Substitutions in a helical minibinder against a Dabb family protein

The target is a Dabb family protein from Bacteroidales, possibly a single domain of a longer chain.

Target sequence: MIRHIVMFKLMRSGNEESLEETKMEVKNRLEALLSLISVIRSMEVGINVVKSERAFDVALVSTFDSLEDLETYRVHPDHQKVVSYIATVKDQSAAVDFEF

The site combines a helical stretch, running from around Y73 to T88, with neighboring strands that carry H4, V6, F8 and D91 to A95. The target's M11 and K90 lie in adjoining loops.

The 94-residue minibinder starts from this sequence: SEEAAEVAAELLISAFKNIVRRLLKESGKSEEAAARVRRKLERIIRDLEAAGPGPANRERARERFKGLLLEAFGVSGARFERLMERTYRDMQLV

Here is the predicted structure of the unmutated complex.
Amino acid sequence: MIRHIVMFKLMRSGNEESLEETKMEVKNRLEALLSLISVIRSMEVGINVVKSERAFDVALVSTFDSLEDLETYRVHPDHQKVVSYIATVKDQSAAVDFEF
Amino acid sequence: SEEAAEVAAELLISAFKNIVRRLLKESGKSEEAAARVRRKLERIIRDLEAAGPGPANRERARERFKGLLLEAFGVSGARFERLMERTYRDMQLV
């Protein structure tokens, strides 16, 4: 099986309410994929609750049966719509994909 | 398909916005110069949205954006292609 983990650091706009709304929008769009993309075995999305200068804002932890299924997820139109949105709000992201 | 073309146009627009934001942050441009760049980008986006998401219209938008990046930031043809490719790749980390 494949574990797909991504962490997102979102752009700071200087408005804390706007940042929290953006974190929730990212979470909601990612979570919606679970019902749209059948190859996702599991998906959890969390918003960071411990403040630190090095902390990221949102984390995705997901599971797929294979690298082939991970590729099916990546190219899926609904995923690409989320990719499009996140590109407009993220400062950076980091990812790891591992077998287990 | 029509949905695939719409997704491709959305990705292209998002890449444009991402790139301009990063380059403006790094450039040290005045507020006035930055506003001019943003207005030119907004016009490229509006014209693509009005024309429709098809491949020819996306290519025209891409060429206009290439011209904008050369004019505003000195980004050359080869550097433009590498910047676009890197941006699309980084966008996929989702």

Its first helix lies along target Q80, K81, V83, S84 and A87. The end of its fourth helix and a short tail reach target K90 and S93, with the terminal binder residue, V94, among target F8, H79, V83 and I86. All structures and outcomes here come from computation, and no affinity is measured. Each candidate carries substitutions in the binder and is compared with the incumbent, the best design up to that point.

Candidate 1 combines E10M and L93I, and the predicted effect is positive. In the first helix, methionine keeps the glutamate's backbone hydrogen bond to target S84 and adds packing against K81 and S84. In the tail, isoleucine keeps the backbone bond to target S93, adds one to K90 and rests against S93 and A94. Either gain could be responsible, and both substitutions enter the incumbent.

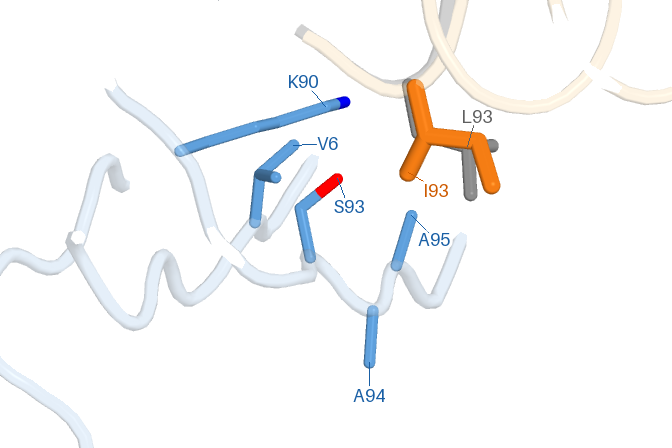
L93I beside target K90, S93 and A94, with the old side chain gray, the new one orange and target residues blue. These views use one predicted model apiece and draw its polar contacts as dashes; the discussion ignores those that don't recur across predictions.

Candidate 2, with N18S and I93M, is predicted to be neutral. The shorter serine loses the asparagine's hydrogen bond to the backbone of target A87. Methionine extends the tail's packing to target A95 but gives up the backbone bond to K90. These changes may be minor or may cancel, and the incumbent stays.

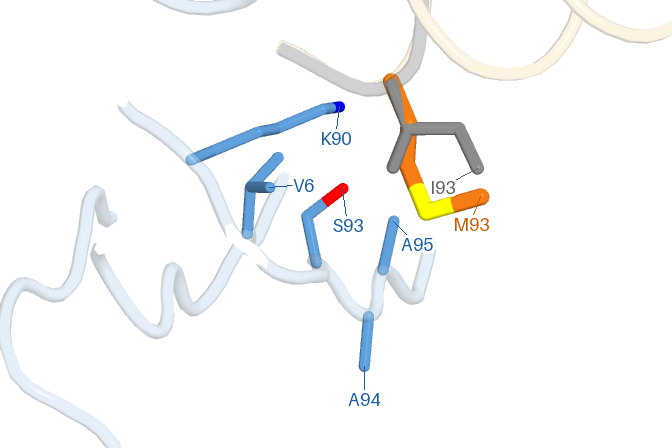
I93M near target K90, S93, A94 and A95.

Candidate 3 pairs E3F with L11A and is computed to be strongly unfavorable. Phenylalanine still touches target P77 and removes a like charge near D78, but it cannot form the salt bridge to K81. Alanine is too short to replace the leucine's packing on target V83 and S84, and binder M10 and S14 each lose a hydrogen bond to S84. The cost cannot be divided between the two substitutions.

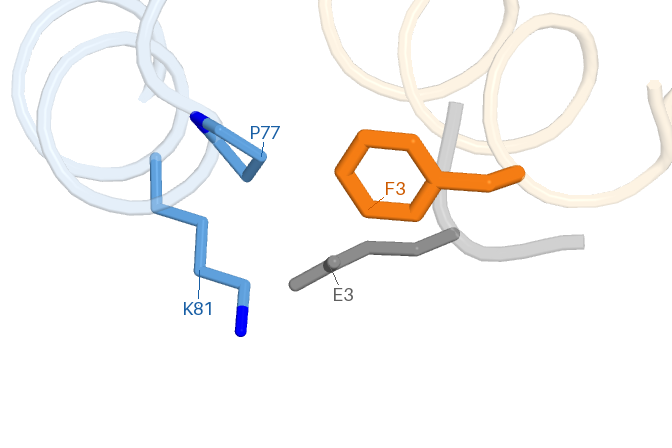
E3F with target P77 and K81.

Candidate 4 introduces L70F, which is predicted to leave binding essentially unchanged. Neither side chain at this third-helix position makes a lasting contact with the target, and the leucine is retained.

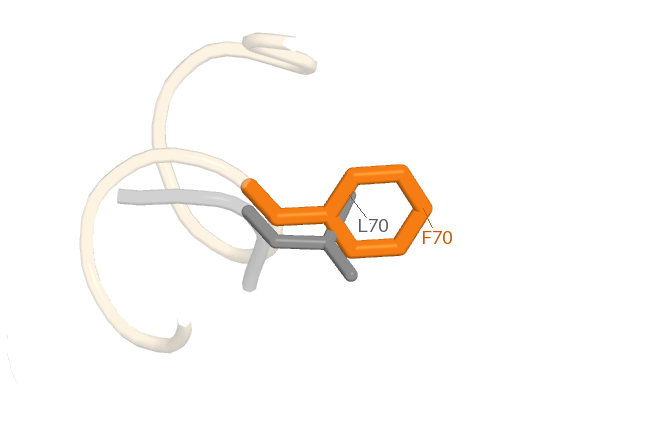
L70F, with no target residue near enough to be drawn.

In candidate 5, L11E is predicted to impair binding severely. Glutamate hydrogen-bonds to target S84 but abandons the packing on V83. Binder S14 and R21 gain contacts with target A87 and D91, while binder E3 and V7 lose contacts with target P77, K81 and Q80. A charge in place of the hydrophobic leucine appears to unseat the start of the helix.

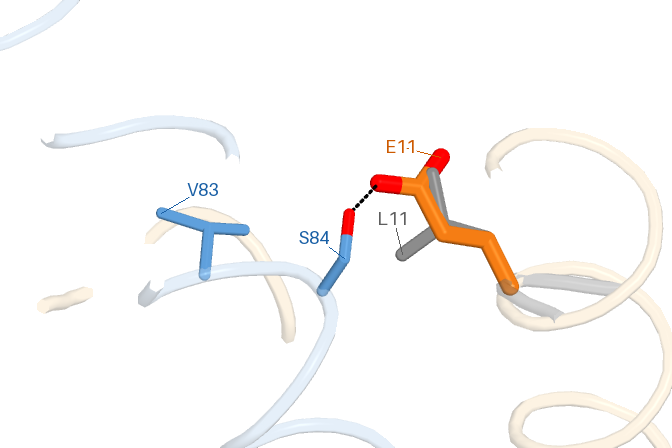
L11E near target V83 and S84, with the old binder superimposed on the new pose.

Candidate 6 carries L11Q and I93T, and the predicted effect is strongly negative. Glutamine leaves target V83 and S84 to bond with and lean against Q80, and binder M10 and S14 each lose a hydrogen bond to S84. Threonine, branched like isoleucine, preserves the tail's contacts. Position 11 is therefore the likelier cause, although it is not tested alone here.

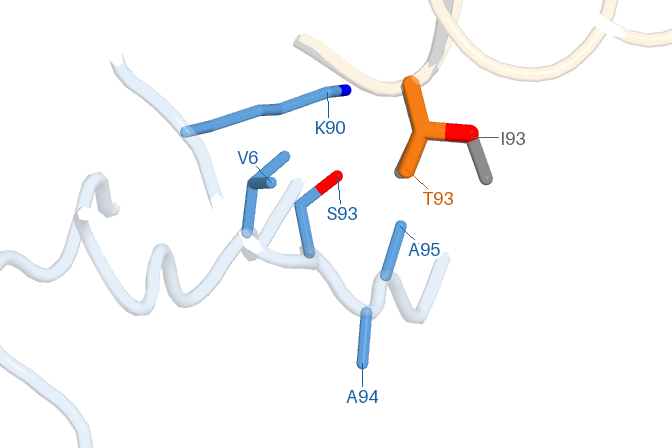
I93T alongside target K90, S93 and A94.

Candidate 7 makes the substitution V94T, which is predicted to be deleterious. Threonine keeps the backbone hydrogen bonds to target H4 and H79 and still meets F8 and V83, but it no longer packs against H79 or I86. The two side chains are similar in shape, so the loss probably reflects a hydroxyl replacing a methyl in largely nonpolar surroundings.

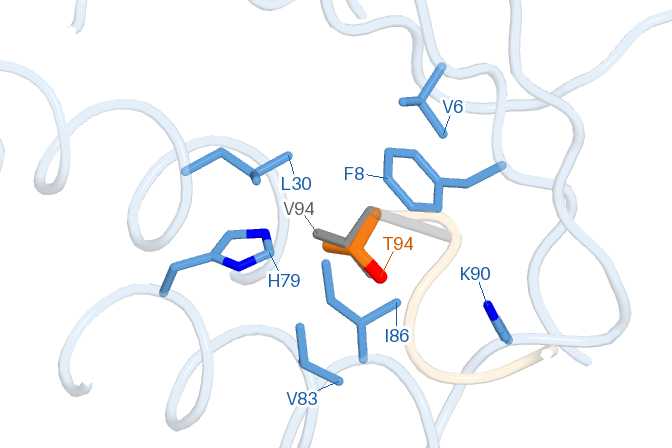
V94T among target F8, H79, V83 and I86.

Candidate 8, with N18A and R21H, is predicted to improve binding. Alanine trades the hydrogen bond to target A87 for a glancing contact, and histidine lies against target M11 as the arginine did. The contacts do not explain the gain, though alanine generally stabilizes a helix better than asparagine. Both substitutions are carried forward.

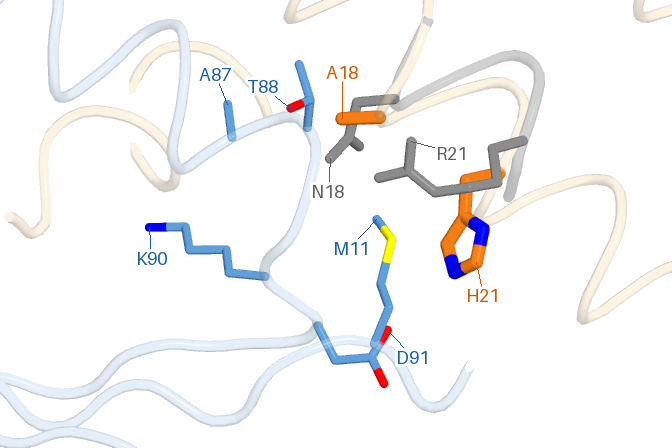
N18A and R21H near target M11, A87 and D91.

For candidate 9, L11V and S14D together are computed to be highly unfavorable. Valine is hydrophobic but shorter than leucine, and it only grazes target Q80 and S84, without reaching V83. Aspartate keeps a hydrogen bond to target S84 and touches T88, but loses the serine's bond to the S84 backbone. Either loss could loosen the helix.

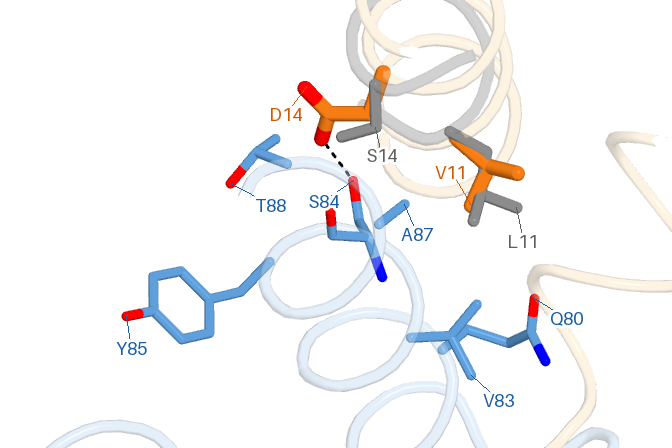
L11V and S14D facing target Q80, V83, S84 and T88.

Candidate 10 combines A8E and M10E, with a negative predicted effect. Position 8 has no persistent target contact before or after. Glutamate at position 10 only brushes target K81 and S84, losing the methionine's packing and backbone bond. This suggests that nonpolar contact is worth more here than an acid near a lysine, although A8E may contribute.

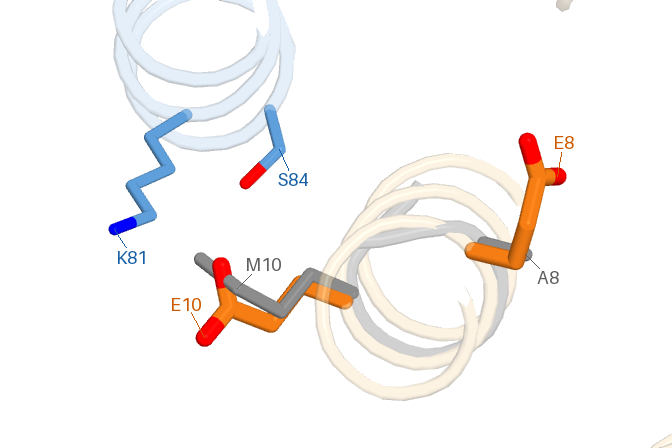
A8E and M10E, with target K81 and S84.

Candidate 11, carrying A18E and D90L, is predicted to be strongly deleterious. Glutamate comes close to target M11, A87 and K90 without forming a salt bridge. Leucine, in the fourth helix, keeps the backbone hydrogen bond to target K90 and adds nothing. An unpaired charge at position 18 may be costly, but the contacts do not account for so large a drop.

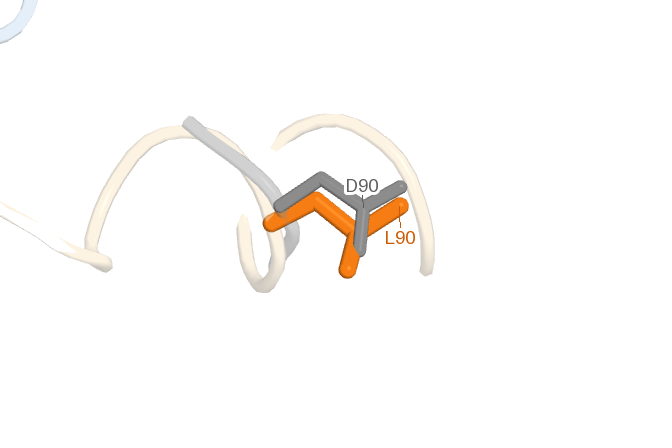
D90L, with no target residue within drawing range.

Candidate 12 has L11M and K25V and is predicted to impair binding. Methionine covers target V83 and S84 as leucine did, yet binder M10 loses its contacts with S84 and binder S14 loses a hydrogen bond to it. Valine also removes the lysine's salt bridge to target D91. The penalty is smaller than with the earlier replacements of L11, consistent with a need for hydrophobic reach.

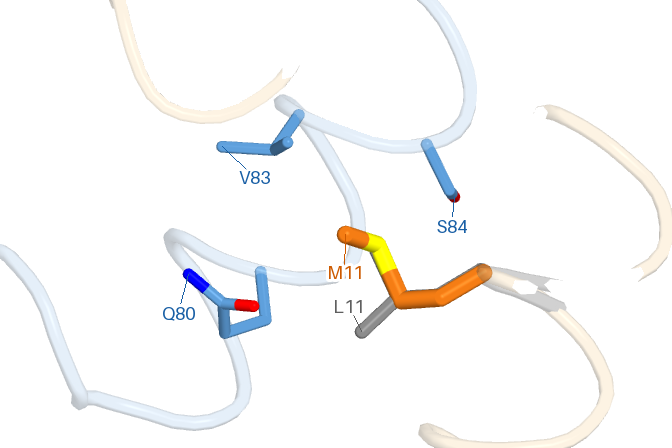
L11M against target Q80, V83 and S84.

In candidate 13, M10Q and I93M are computed to be unfavorable. Glutamine retains the backbone bond to target S84 but not the packing on K81 and S84, and binder E3 and V7 lose contact with target P77 and Q80. Methionine at position 93 reaches target A95 but loses both backbone bonds. Because I93M was tolerated alongside N18S, M10Q is the more probable cause.

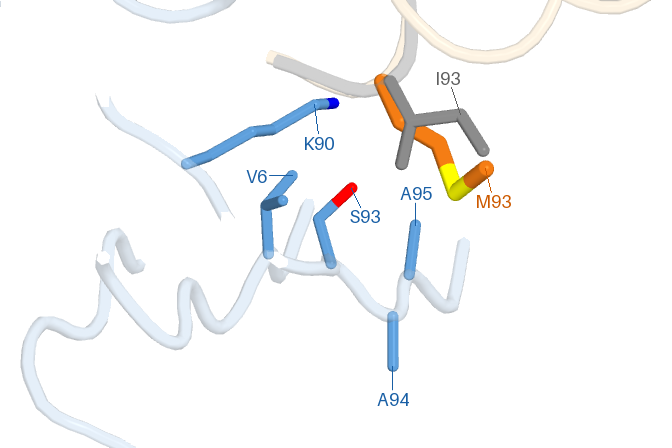
I93M next to target K90, S93, A94 and A95.

Candidate 14 introduces V94Y, and the predicted effect is sharply negative. Tyrosine still contacts target F8, V83 and I86 and extends to A87 and K90, while one backbone bond moves from H79 to Y73. Binder D90 and I93 lose their backbone bonds to target K90, and binder Q92 loses its bond to target Q80. New polar contacts from binder H21 and D90 do not compensate. The ring is probably too large for the space valine fills, and so displaces the tail.

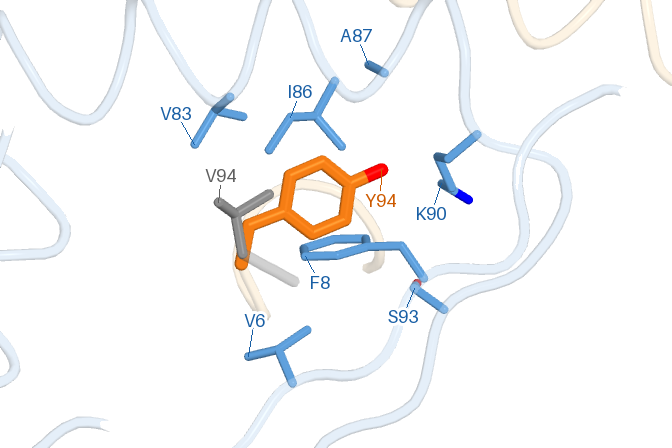
V94Y surrounded by target F8, V83, I86, A87 and K90.

With L11P, candidate 15 is predicted to impair binding greatly. Proline loses target V83 and scarcely meets S84, and its missing backbone amide hydrogen is likely to distort the helix. As with L11E, binder E3 and V7 lose contacts with target P77, K81 and Q80, despite gains farther along at binder K17 and H21.

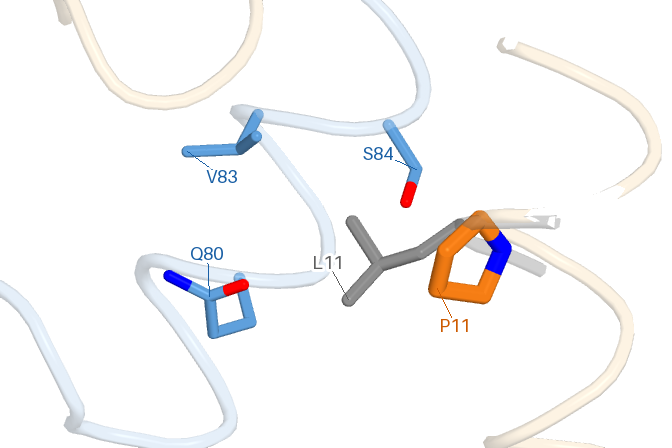
L11P opposite target Q80, V83 and S84.

Candidate 16 carries M91Q and is predicted to be deleterious. Glutamine rests on target A87 as methionine did, but a polar amide is probably a poorer partner for that methyl group. The first helix also rearranges its contacts: binder M10 loses its packing on target K81 and its bond to S84, while binder E3 shifts its packing from target P77 to K81.

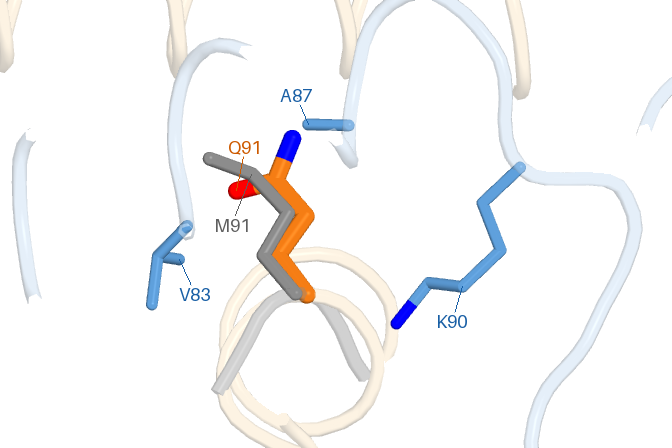
M91Q near target V83, A87 and K90.

In candidate 17, D90W is predicted to be beneficial. Tryptophan keeps the backbone hydrogen bond to target K90 and adds packing against A87 and K90, while binder V7 gains contact with target P77. The broad ring plausibly covers nonpolar surface that neither aspartate nor leucine reaches. This design becomes the incumbent.

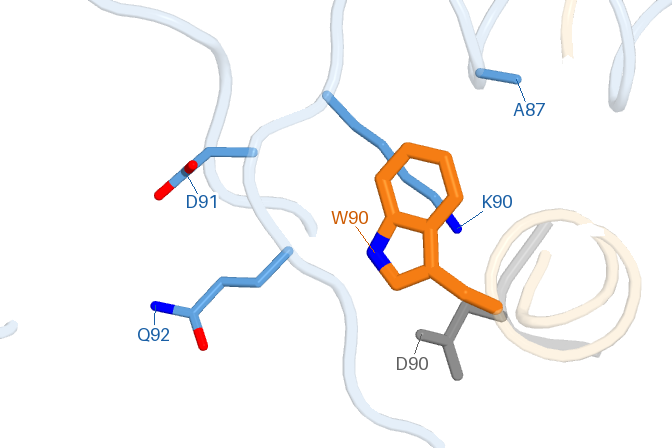
D90W beside target A87, K90, D91 and Q92.

Candidate 18 restores two starting residues through M10E and W90D, and is computed to be strongly unfavorable. Both positions keep their backbone bonds but lose their packing, on target K81 and S84 and on target A87 and K90, respectively. Binder E3 and V7 also leave target P77. A salt bridge from binder K25 to target D91 does not offset these losses, and the incumbent is retained.

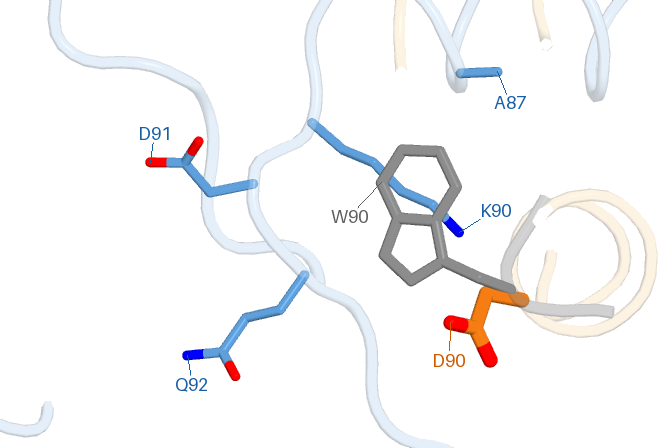
W90D with target A87, K90, D91 and Q92.

The best design overall is candidate 17, which carries E10M, N18A, R21H, D90W and L93I. It has a confidently modelled interface and is predicted to bind far better than the starting design.

Final sequence: SEEAAEVAAMLLISAFKAIVHRLLKESGKSEEAAARVRRKLERIIRDLEAAGPGPANRERARERFKGLLLEAFGVSGARFERLMERTYRWMQIV

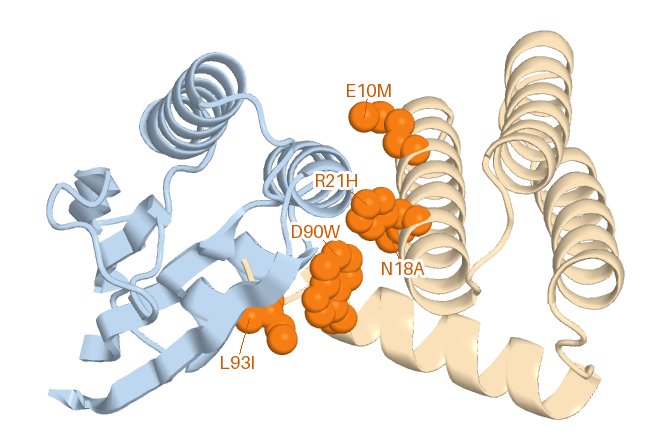
The final complex, with the target pale blue, the binder pale orange and side chains that differ from the start as orange spheres.

The predictions favor a binder that packs closely against the target's helical stretch and anchors its tail through backbone hydrogen bonds. In the first helix, they favor leucine at position 11, against target V83 and S84, and methionine at position 10, across target K81 and S84. Binder E3, V7 and S14 supply a salt bridge, packing and hydrogen bonds around this pair. At the other end, they favor tryptophan at position 90, over target A87 and K90, methionine at 91 and a small, nonpolar valine at 94. Isoleucine at 93, alanine at 18 and histidine at 21 are supported only in combination with another substitution.

The predictions argue against a charged, polar, short or helix-breaking residue at position 11, a polar or bulky one at 94, and polar replacements at 10 and 91. On this surface, new hydrogen bonds and salt bridges are not predicted to make up for lost hydrophobic packing.